User: What is the target, and where does the binder sit on it?

Model: The target is the regulatory protein ArsR. The binder, a nanobody, is modelled against a patch where helices meet beta strands.

User: Here is the target sequence: MEQVNAILALAALAQSTRLETFRLLVRHEPDGLPAGDIARALAVPHNTMSTHLNILARAGLVSSERRSRLIVYRADVSRLRDLTLFLVQDCCGGNADLCAPLVEALNPCRSSEKVAP

And here is the starting nanobody: ELQLVESGGGLVQAGGSLTVSCAASGDISNIEVMGWSRQAPGKERELVAEIDSDGDTDYADTVKGRFTISRDNAKNTLYLQMNSLKPEDTAMYYCAATQKKGGNYLEHWGQGTQVTVSG

Computed backbone of the complex, before any changes:
Amino acid sequence: MEQVNAILALAALAQSTRLETFRLLVRHEPDGLPAGDIARALAVPHNTMSTHLNILARAGLVSSERRSRLIVYRADVSRLRDLTLFLVQDCCGGNADLCAPLVEALNPCRSSEKVAP
Amino acid sequence: ELQLVESGGGLVQAGGSLTVSCAASGDISNIEVMGWSRQAPGKERELVAEIDSDGDTDYADTVKGRFTISRDNAKNTLYLQMNSLKPEDTAMYYCAATQKKGGNYLEHWGQGTQVTVSG
């Protein structure tokens, strides 16, 4: 992942509604949600939600497809993986003790389900 | 960015007619569908009419035969001609467009224009 794309992804997540949108869409894998359902769940106006979804899409953090006349959005977890790898890539070349707890926490056998209220 | 601006809303008597317009500006490339949705107070938004890039139209059952959607591609403007208006047509009318960019569909919405049907 290039630094410019990492900055774009970080900037897209640095807003409360966009962060909650990404987390909500992760919880709704693999089906995804249309913009109207996300807007209702987060109690934001529909056109505000569409603006946020466009920002997330440009950052590669969500993808969308057309199902009939409805646009369905899904979290792009591979972009999150790539960002995480970019942030920790220097652990292999230096201080493994710094990053070892993080690497072990990402072990699939230790994964925790993030349950929304 | 693609921007949508509605105009032409207002107060009209029952049985009357009104045309609302939506001007598209900015990045107008790859628009697949344009349409109108409406939201009355305390109600959910509902689709009113759509027109795709081939000119095919679709209407909500509640407006069929009374409303006509059209597009002027030279002006990048979407129209909704509303005839035989009823008090239940009172709502905020929103222009919407679906754009395909970078393998994704992006939804765009305008700010809305108020239509009020009295009597």
């Amino acid at each position: 992942m290039e630094q410019v794309n990492a900055i774009l992804a970080l900037a897209a997540l640095a807003q409360s509604t966009r962060l909650e949108t990404f987390r909500l869409l992760v919880r709704h894998e693999p089906d995804g949600l249309p913009a109207g359902d996300i807007a209702r769940a987060l109690a934001v106006p529909h056109n505000t939600m569409s603006t946020h979804l466009n920002i997330l899409a440009r950052a590669g953090l969500v993808s969308s497809e057309r199902r009939s006349r409805l646009i369905v959005y899904r979290a792009d977890v591979s972009r999150l993986r790539d960002l995480t790898l970019f942030l920790v890539q220097d652990c292999c070349g230096g201080n493994a003790d710094l990053c070892a707890p993080l690497v072990e926490a990402l072990n699939p056998c230790r994964s925790s389900e993030k349950v929304a209220p | 960015e693609l921007q949508l601006v509605e105009s032409g809303g207002g107060l009209v008597q029952a049985g009357g007619s009104l045309t609302v317009s939506c001007a598209a500006s900015g990045d107008i490339s790859n628009i697949e569908v344009m349409g109108w949705s409406r939201q009355a107070p305390g109600k959910e938004r509902e689709l009113v009419a759509e027109i795709d890039s081939d000119g095919d139209t679709d209407y909500a059952d509640t407006v069929k035969g009374r409303f006509t959607i059209s597009r002027d591609n030279a002006k990048n403007t979407l129209y909704l001609q509303m005839n035989s208006l009823k008090p239940e047509d009172t709502a905020m009318y929103y222009c919407a467009a679906t754009q395909k960019k970078g393998g994704n569909y992006l939804e765009h919405w305008g700010q809305g224009t108020q239509v009020t049907v009295s009597g």

What holds them together?

Model: All structures and outcomes here are computational predictions, not measurements. Numbering is sequential along each chain, with no antibody scheme. The binder's CDR3 loop lies across target Asn54, Ser64 to Arg66, and Ile71. Its framework meets target His46, Asn47 and Ser50, and forms salt bridges with target Arg40 and Arg58. Each mutant is built from and compared with the template, the best design so far.

User: Binder Glu107 rests against target Ile71, and its backbone hydrogen-bonds to target Asn54. Is Glu107→Asp an upgrade over the template for binding?

Model: No, it's a predicted downgrade. The mutant has no reliable docked position. Aspartate keeps the charge but is one carbon shorter, which suggests that reach matters here.

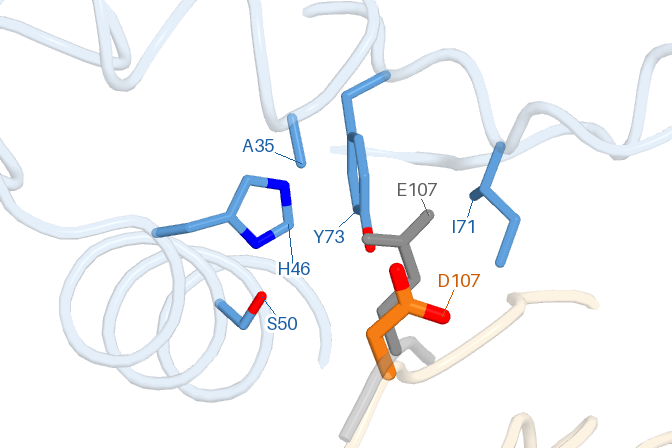
Glu107→Asp, with the old side chain gray, the new one orange, and target Ala35, His46, Ser50, Ile71 and Tyr73 blue. Only one of the repeated predictions is pictured each time, with dashes for its possible hydrogen bonds; only those that persist from model to model count as bonds in the text.

User: Binder Glu32, in CDR1, has no consistent target contact. After Glu32→Met, how well does this binder bind?

Model: Less well than before, the prediction suggests. Its placement becomes uncertain, which the contacts don't explain.

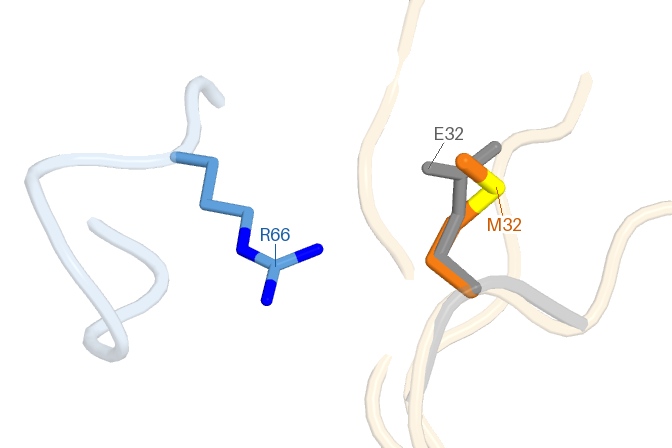
Glu32→Met, overlaid on the template's pose near target Arg66.

User: Binder Gly103 grazes target Ser64. Binder Tyr105 makes a backbone hydrogen bond to that serine and lies against target Ser64, Glu65, Arg66 and Ile71. Is binding diminished with Gly103→Ile plus Tyr105→Phe?

Model: No, predicted binding is undiminished, though no better, so the template stays. Isoleucine still only grazes the serine. Phenylalanine keeps the backbone bond and the packing against target Ile71, which may be the essential parts.

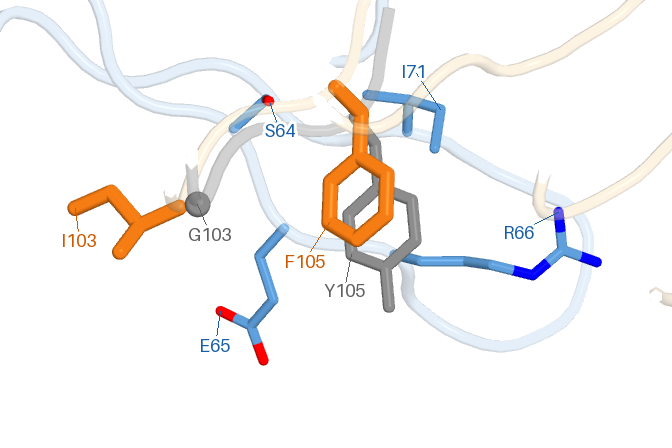
Gly103→Ile and Tyr105→Phe with target Ser64, Glu65, Arg66 and Ile71.

User: Binder Glu50, in CDR2, brushes target Arg69, while binder Glu107 meets target Asn54 and Ile71. Does Glu50→Tyr plus Glu107→Asp reduce affinity?

Model: Yes, predicted affinity decreases, and no dependable complex emerges. The aspartate already does this alone, so the tyrosine need not be responsible.

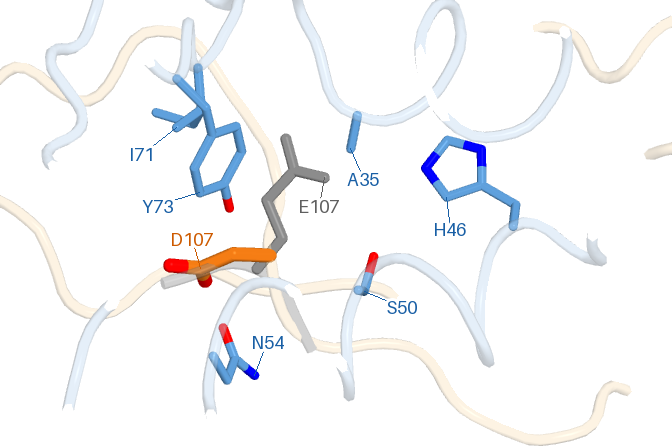
Glu107→Asp, overlaid on the template's pose near target Asn54, Ile71 and Tyr73.

User: Binder Leu106 leans on target Asn54, which also bonds to the backbone of binder Glu107. Is Leu106→Asn plus Glu107→Asp an upgrade?

Model: No, it's a large predicted downgrade, with no clear binding arrangement. The drop exceeds that of the aspartate alone, suggesting that losing leucine's nonpolar bulk adds a cost.

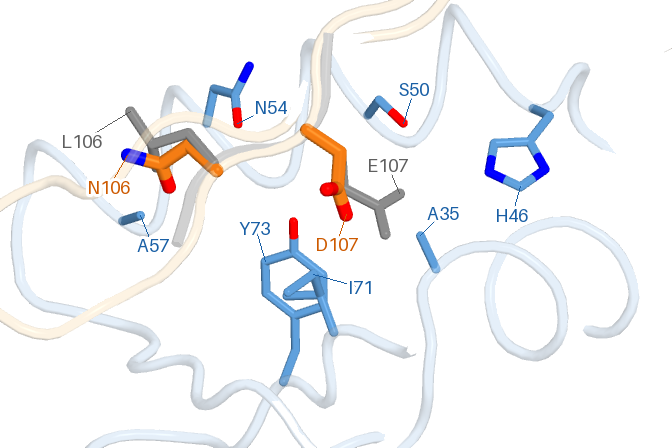
Leu106→Asn and Glu107→Asp, overlaid on the template's pose near target Asn54, Ala57 and Ile71.

User: After Leu106→Val alone, at that same contact with target Asn54, how well does the binder bind?

Model: It is expected to bind less well, and cannot be placed with confidence. Valine is still hydrophobic but shorter, so it may fail to reach the target helix.

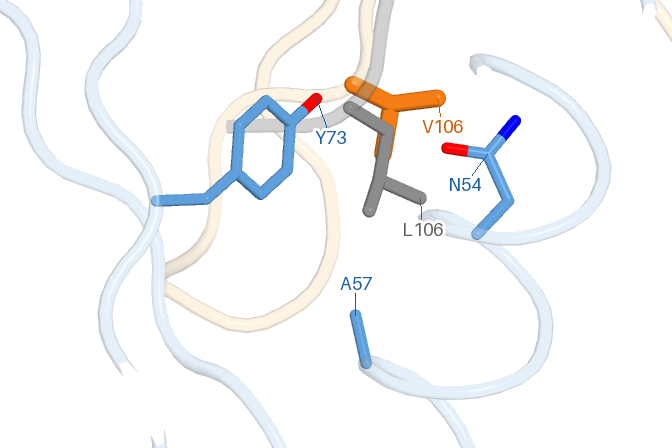
Leu106→Val with target Asn54, Ala57 and Tyr73.

User: Is binding diminished by Glu50→Tyr alone, where the glutamate just brushes target Arg69?

Model: No, modelled binding is about the same. The ring settles against that arginine, but the added contact brings no clear benefit, and the swap is not kept.

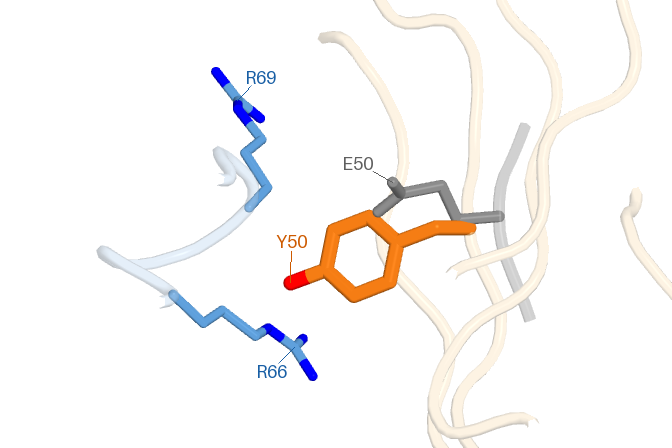
Glu50→Tyr with target Arg66 and Arg69.

User: Does Glu107→Asn, at the contact with target Asn54 and Ile71, reduce affinity?

Model: Yes, computed affinity decreases, and the docking becomes uncertain. Asparagine is neutral but as short as aspartate, which again points to length.

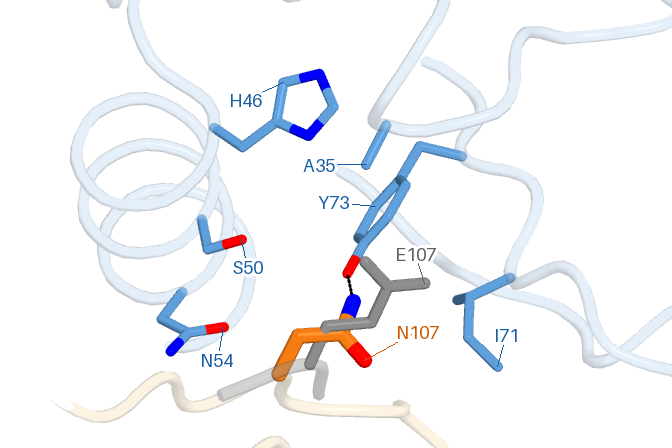
Glu107→Asn with target Ser50, Asn54, Ile71 and Tyr73.

User: Is Glu107→Arg, beside the same target residues, an upgrade?

Model: No, it's a sideways move in predicted binding, so glutamate stays. Arginine preserves both contacts. Binder Arg45 gains a hydrogen bond to target Asn47, while binder Trp109 loses its packing against target His46. Since reversing the charge is tolerated, a long chain with a polar tip seems to matter more than the sign.

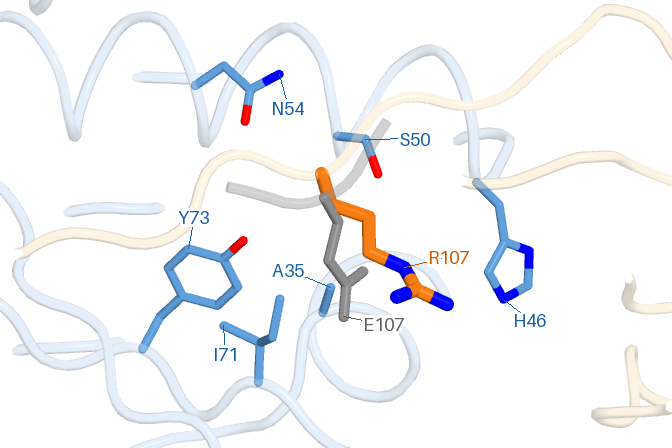
Glu107→Arg with target His46, Asn54, Ile71 and Tyr73.

User: Binder Val33, in CDR1, hardly reaches target Arg66. After Val33→Tyr, how well does the binder bind?

Model: Far better than before, by prediction, and this mutant becomes the template. Tyrosine lies against target Arg66, plausibly because a broad aromatic ring suits arginine's flat, positive end. Hydrogen bonds also appear from binder Arg45 to target Asn47 and from binder Asn104 to the backbone of target Val62, so the whole nanobody may sit more snugly.

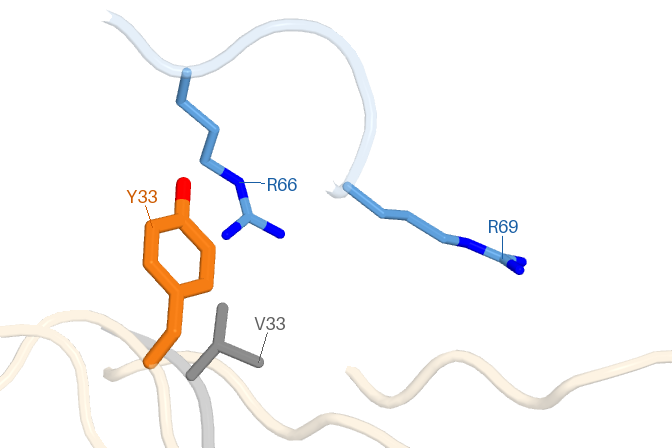
Val33→Tyr with target Arg66 and Arg69.

User: In this template, binder Glu107 also hydrogen-bonds to target Tyr73, and binder Tyr105 still covers target Ser64 to Arg66 and Ile71. Is binding diminished with Tyr105→Trp plus Glu107→Asp?

Model: Yes, predicted binding is greatly diminished. Tryptophan keeps tyrosine's contacts, but aspartate loses the bond to target Tyr73. Binder Asn104 trades its bond to target Val62 for packing against target Ala57, and links from binder Tyr59 to target Arg69 and binder Leu106 to target Arg58 disappear. Aspartate is a likely contributor, though tryptophan's share is unknown.

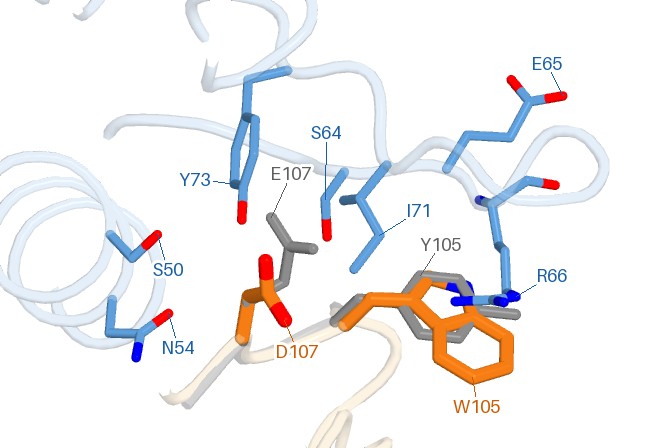
Tyr105→Trp and Glu107→Asp with target Ser64, Arg66, Ile71 and Tyr73.

User: Binder Asn104 hydrogen-bonds to the backbone of target Val62 and Ser64, and binder Glu107 meets target Asn54, Ile71 and Tyr73. Does Asn104→Ser plus Glu107→Asp reduce affinity?

Model: Yes, modelled affinity falls sharply. Serine only skims the surface, and aspartate retains just the backbone bond to target Asn54. Both may be too short to engage the target's strands.

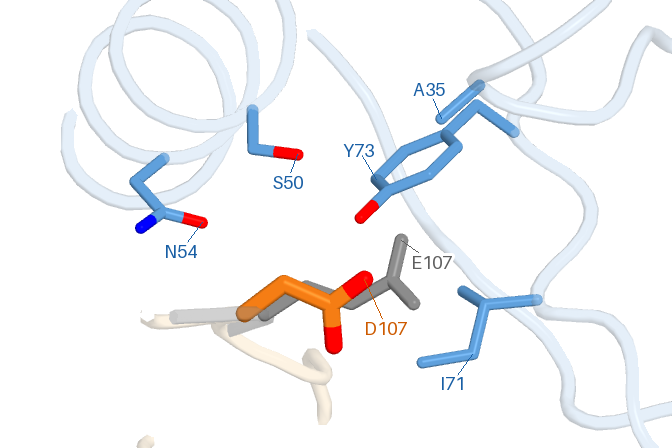
Glu107→Asp with target Asn54, Ile71 and Tyr73.

User: Binder Thr98, in CDR3, sits against target Ile71. Is Thr98→Val an upgrade?

Model: No, it's a predicted sideways move, and threonine stays. Valine touches that isoleucine only lightly. Binder Glu107 gains packing against target Tyr73, while the links from binder Asn104 to target Val62 and binder Leu106 to target Arg58 lapse. The hydroxyl appears dispensable.

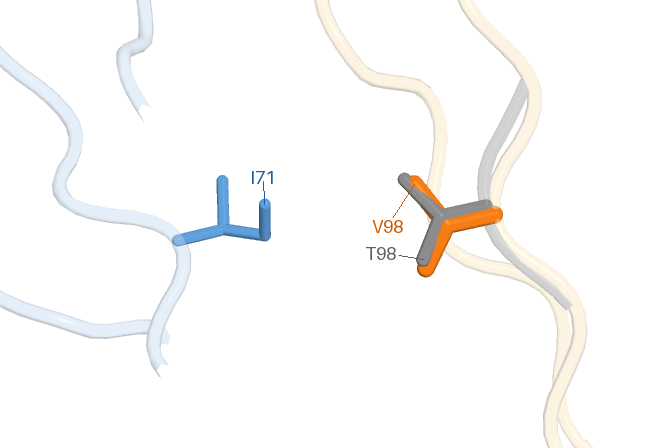
Thr98→Val with target Ile71.

User: Binder Thr98 and Glu107 both touch target Ile71. After Thr98→Leu plus Glu107→Gln, how well does the binder bind?

Model: Much less well, according to the prediction, which finds no trustworthy placement. Leucine may crowd the site, or glutamine may be a poor substitute for a charged tip. Neither swap is isolated.

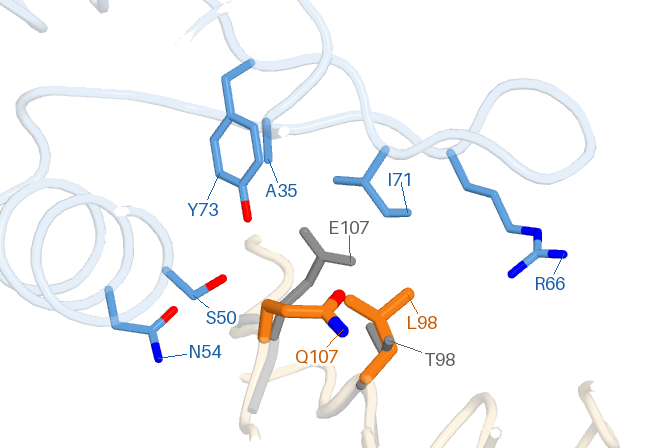
Thr98→Leu and Glu107→Gln with target Asn54, Arg66, Ile71 and Tyr73.

User: Binder Tyr33 lies against target Arg66, and the backbone of binder Tyr59, in CDR2, bonds to target Arg69. Is binding diminished with Tyr33→Gln plus Tyr59→Gln?

Model: Yes, computed binding is heavily diminished. Binder Gln33 hydrogen-bonds to target Arg66 instead of packing, and binder Gln59 scarcely meets target Arg69. Binder Glu50 loses a salt bridge to target Arg66, and CDR3 loses links to target Val62 and Arg58. The rings may help seat the binder at these arginines, but their contributions can't be separated.

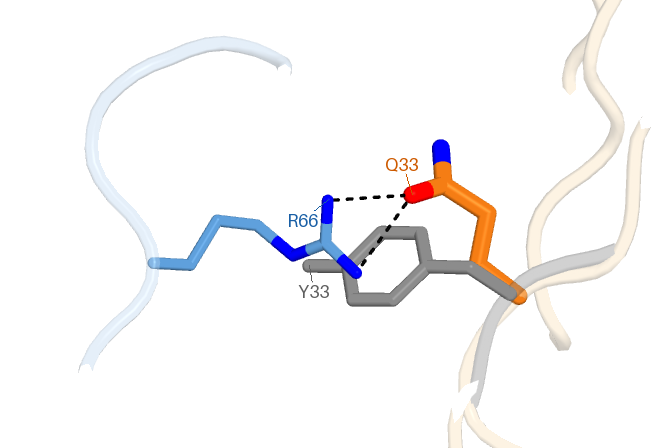
Tyr33→Gln with target Arg66.

User: Does Glu107→Leu, replacing the residue that meets target Asn54, Ile71 and Tyr73, reduce affinity?

Model: Yes, predicted affinity drops steeply. Leucine keeps the backbone bond but lies against target Ser50, leaving target Ile71 and Tyr73. Binder Trp109 also loses its contacts with target His46 and Ser50. A branched, nonpolar end cannot hydrogen-bond and may disturb the nearby tryptophan.

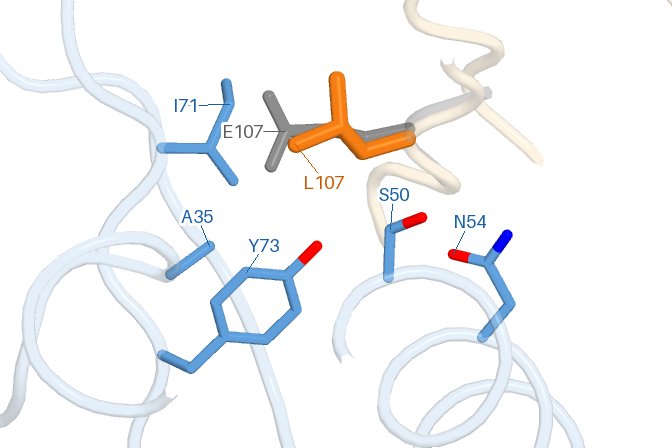
Glu107→Leu with target Ser50, Asn54, Ile71 and Tyr73.

User: Binder Tyr105 lies along the target's strands, and binder Leu106 against target Asn54 and Arg58. Is Tyr105→Trp plus Leu106→Val an upgrade?

Model: No, it's a major predicted downgrade. Tryptophan preserves the strand contacts, but valine only grazes target Asn54 and misses target Arg58. Binder Asn104 also loses its bond to target Val62. This fits valine being too short, without clearing tryptophan.

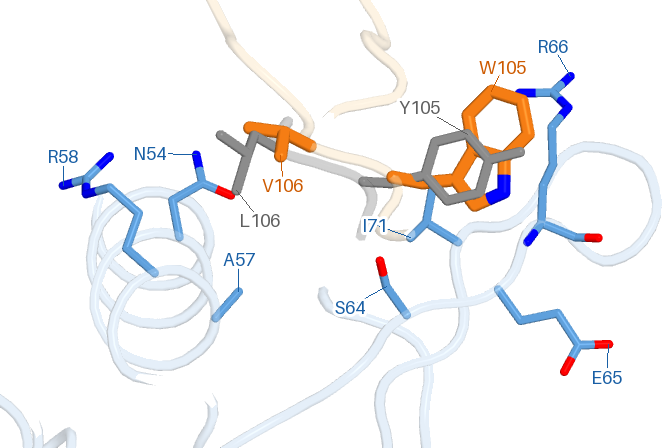
Tyr105→Trp and Leu106→Val with target Asn54, Arg58, Ser64 and Ile71.

User: Neither binder Asn30, in CDR1, nor binder Lys101, in CDR3, touches the target consistently. After Asn30→Gly plus Lys101→Phe, how well does the binder bind?

Model: It is expected to bind better, and both swaps enter the template. Phenylalanine rests against target Arg58, while glycine makes no lasting contact. Binder Glu107 gains packing against target Tyr73, and binder Tyr105 loses packing against target Ser64. Replacing a positive charge with a ring beside an arginine is a plausible benefit, but neither swap can be credited alone.

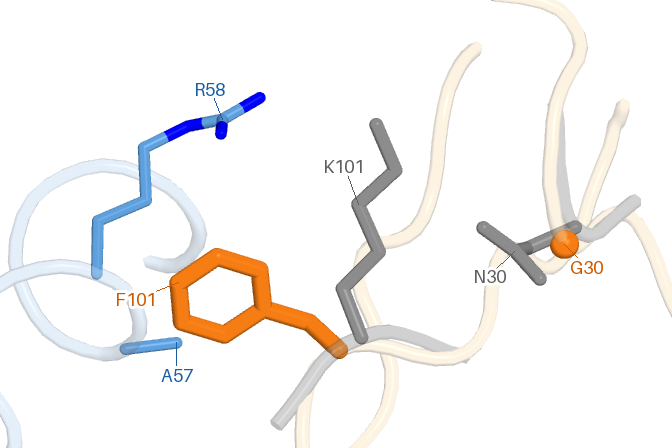
Asn30→Gly and Lys101→Phe with target Ala57 and Arg58.

User: Which design is best overall?

Model: The one carrying Asn30→Gly, Val33→Tyr and Lys101→Phe. It has a confidently modelled interface and is predicted to bind far better than the start.

Its sequence is: ELQLVESGGGLVQAGGSLTVSCAASGDISGIEYMGWSRQAPGKERELVAEIDSDGDTDYADTVKGRFTISRDNAKNTLYLQMNSLKPEDTAMYYCAATQKFGGNYLEHWGQGTQVTVSG

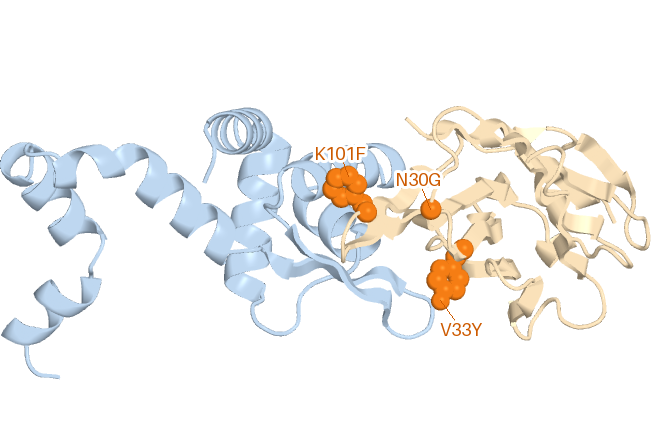
The final complex, with the target pale blue, the binder pale orange, and side chains that differ from the start as orange spheres.

User: What does this target want from a binder?

Model: The predictions favor aromatic rings against its arginines, most clearly binder Tyr33 on target Arg66 and possibly binder Phe101 on target Arg58, although a ring at binder position 50 adds nothing evident. Around these, binder Glu44, Glu50 and Asp58 pair with target Arg40, Arg66 and Arg69, respectively, while binder Arg45, Trp109 and Gly110 hold the helix around target Asn47.

In the binder's CDR3, they favor Asn104 bonding to the target's backbone, tyrosine or phenylalanine at 105, leucine at 106, and a long, charged side chain at 107, with small threonine or valine at 98. They disfavor shortening 106 or 107, putting leucine at 107, replacing Tyr33 and Tyr59 together with glutamine, and Glu32→Met. Even conservative swaps can weaken predicted binding here when they give up reach.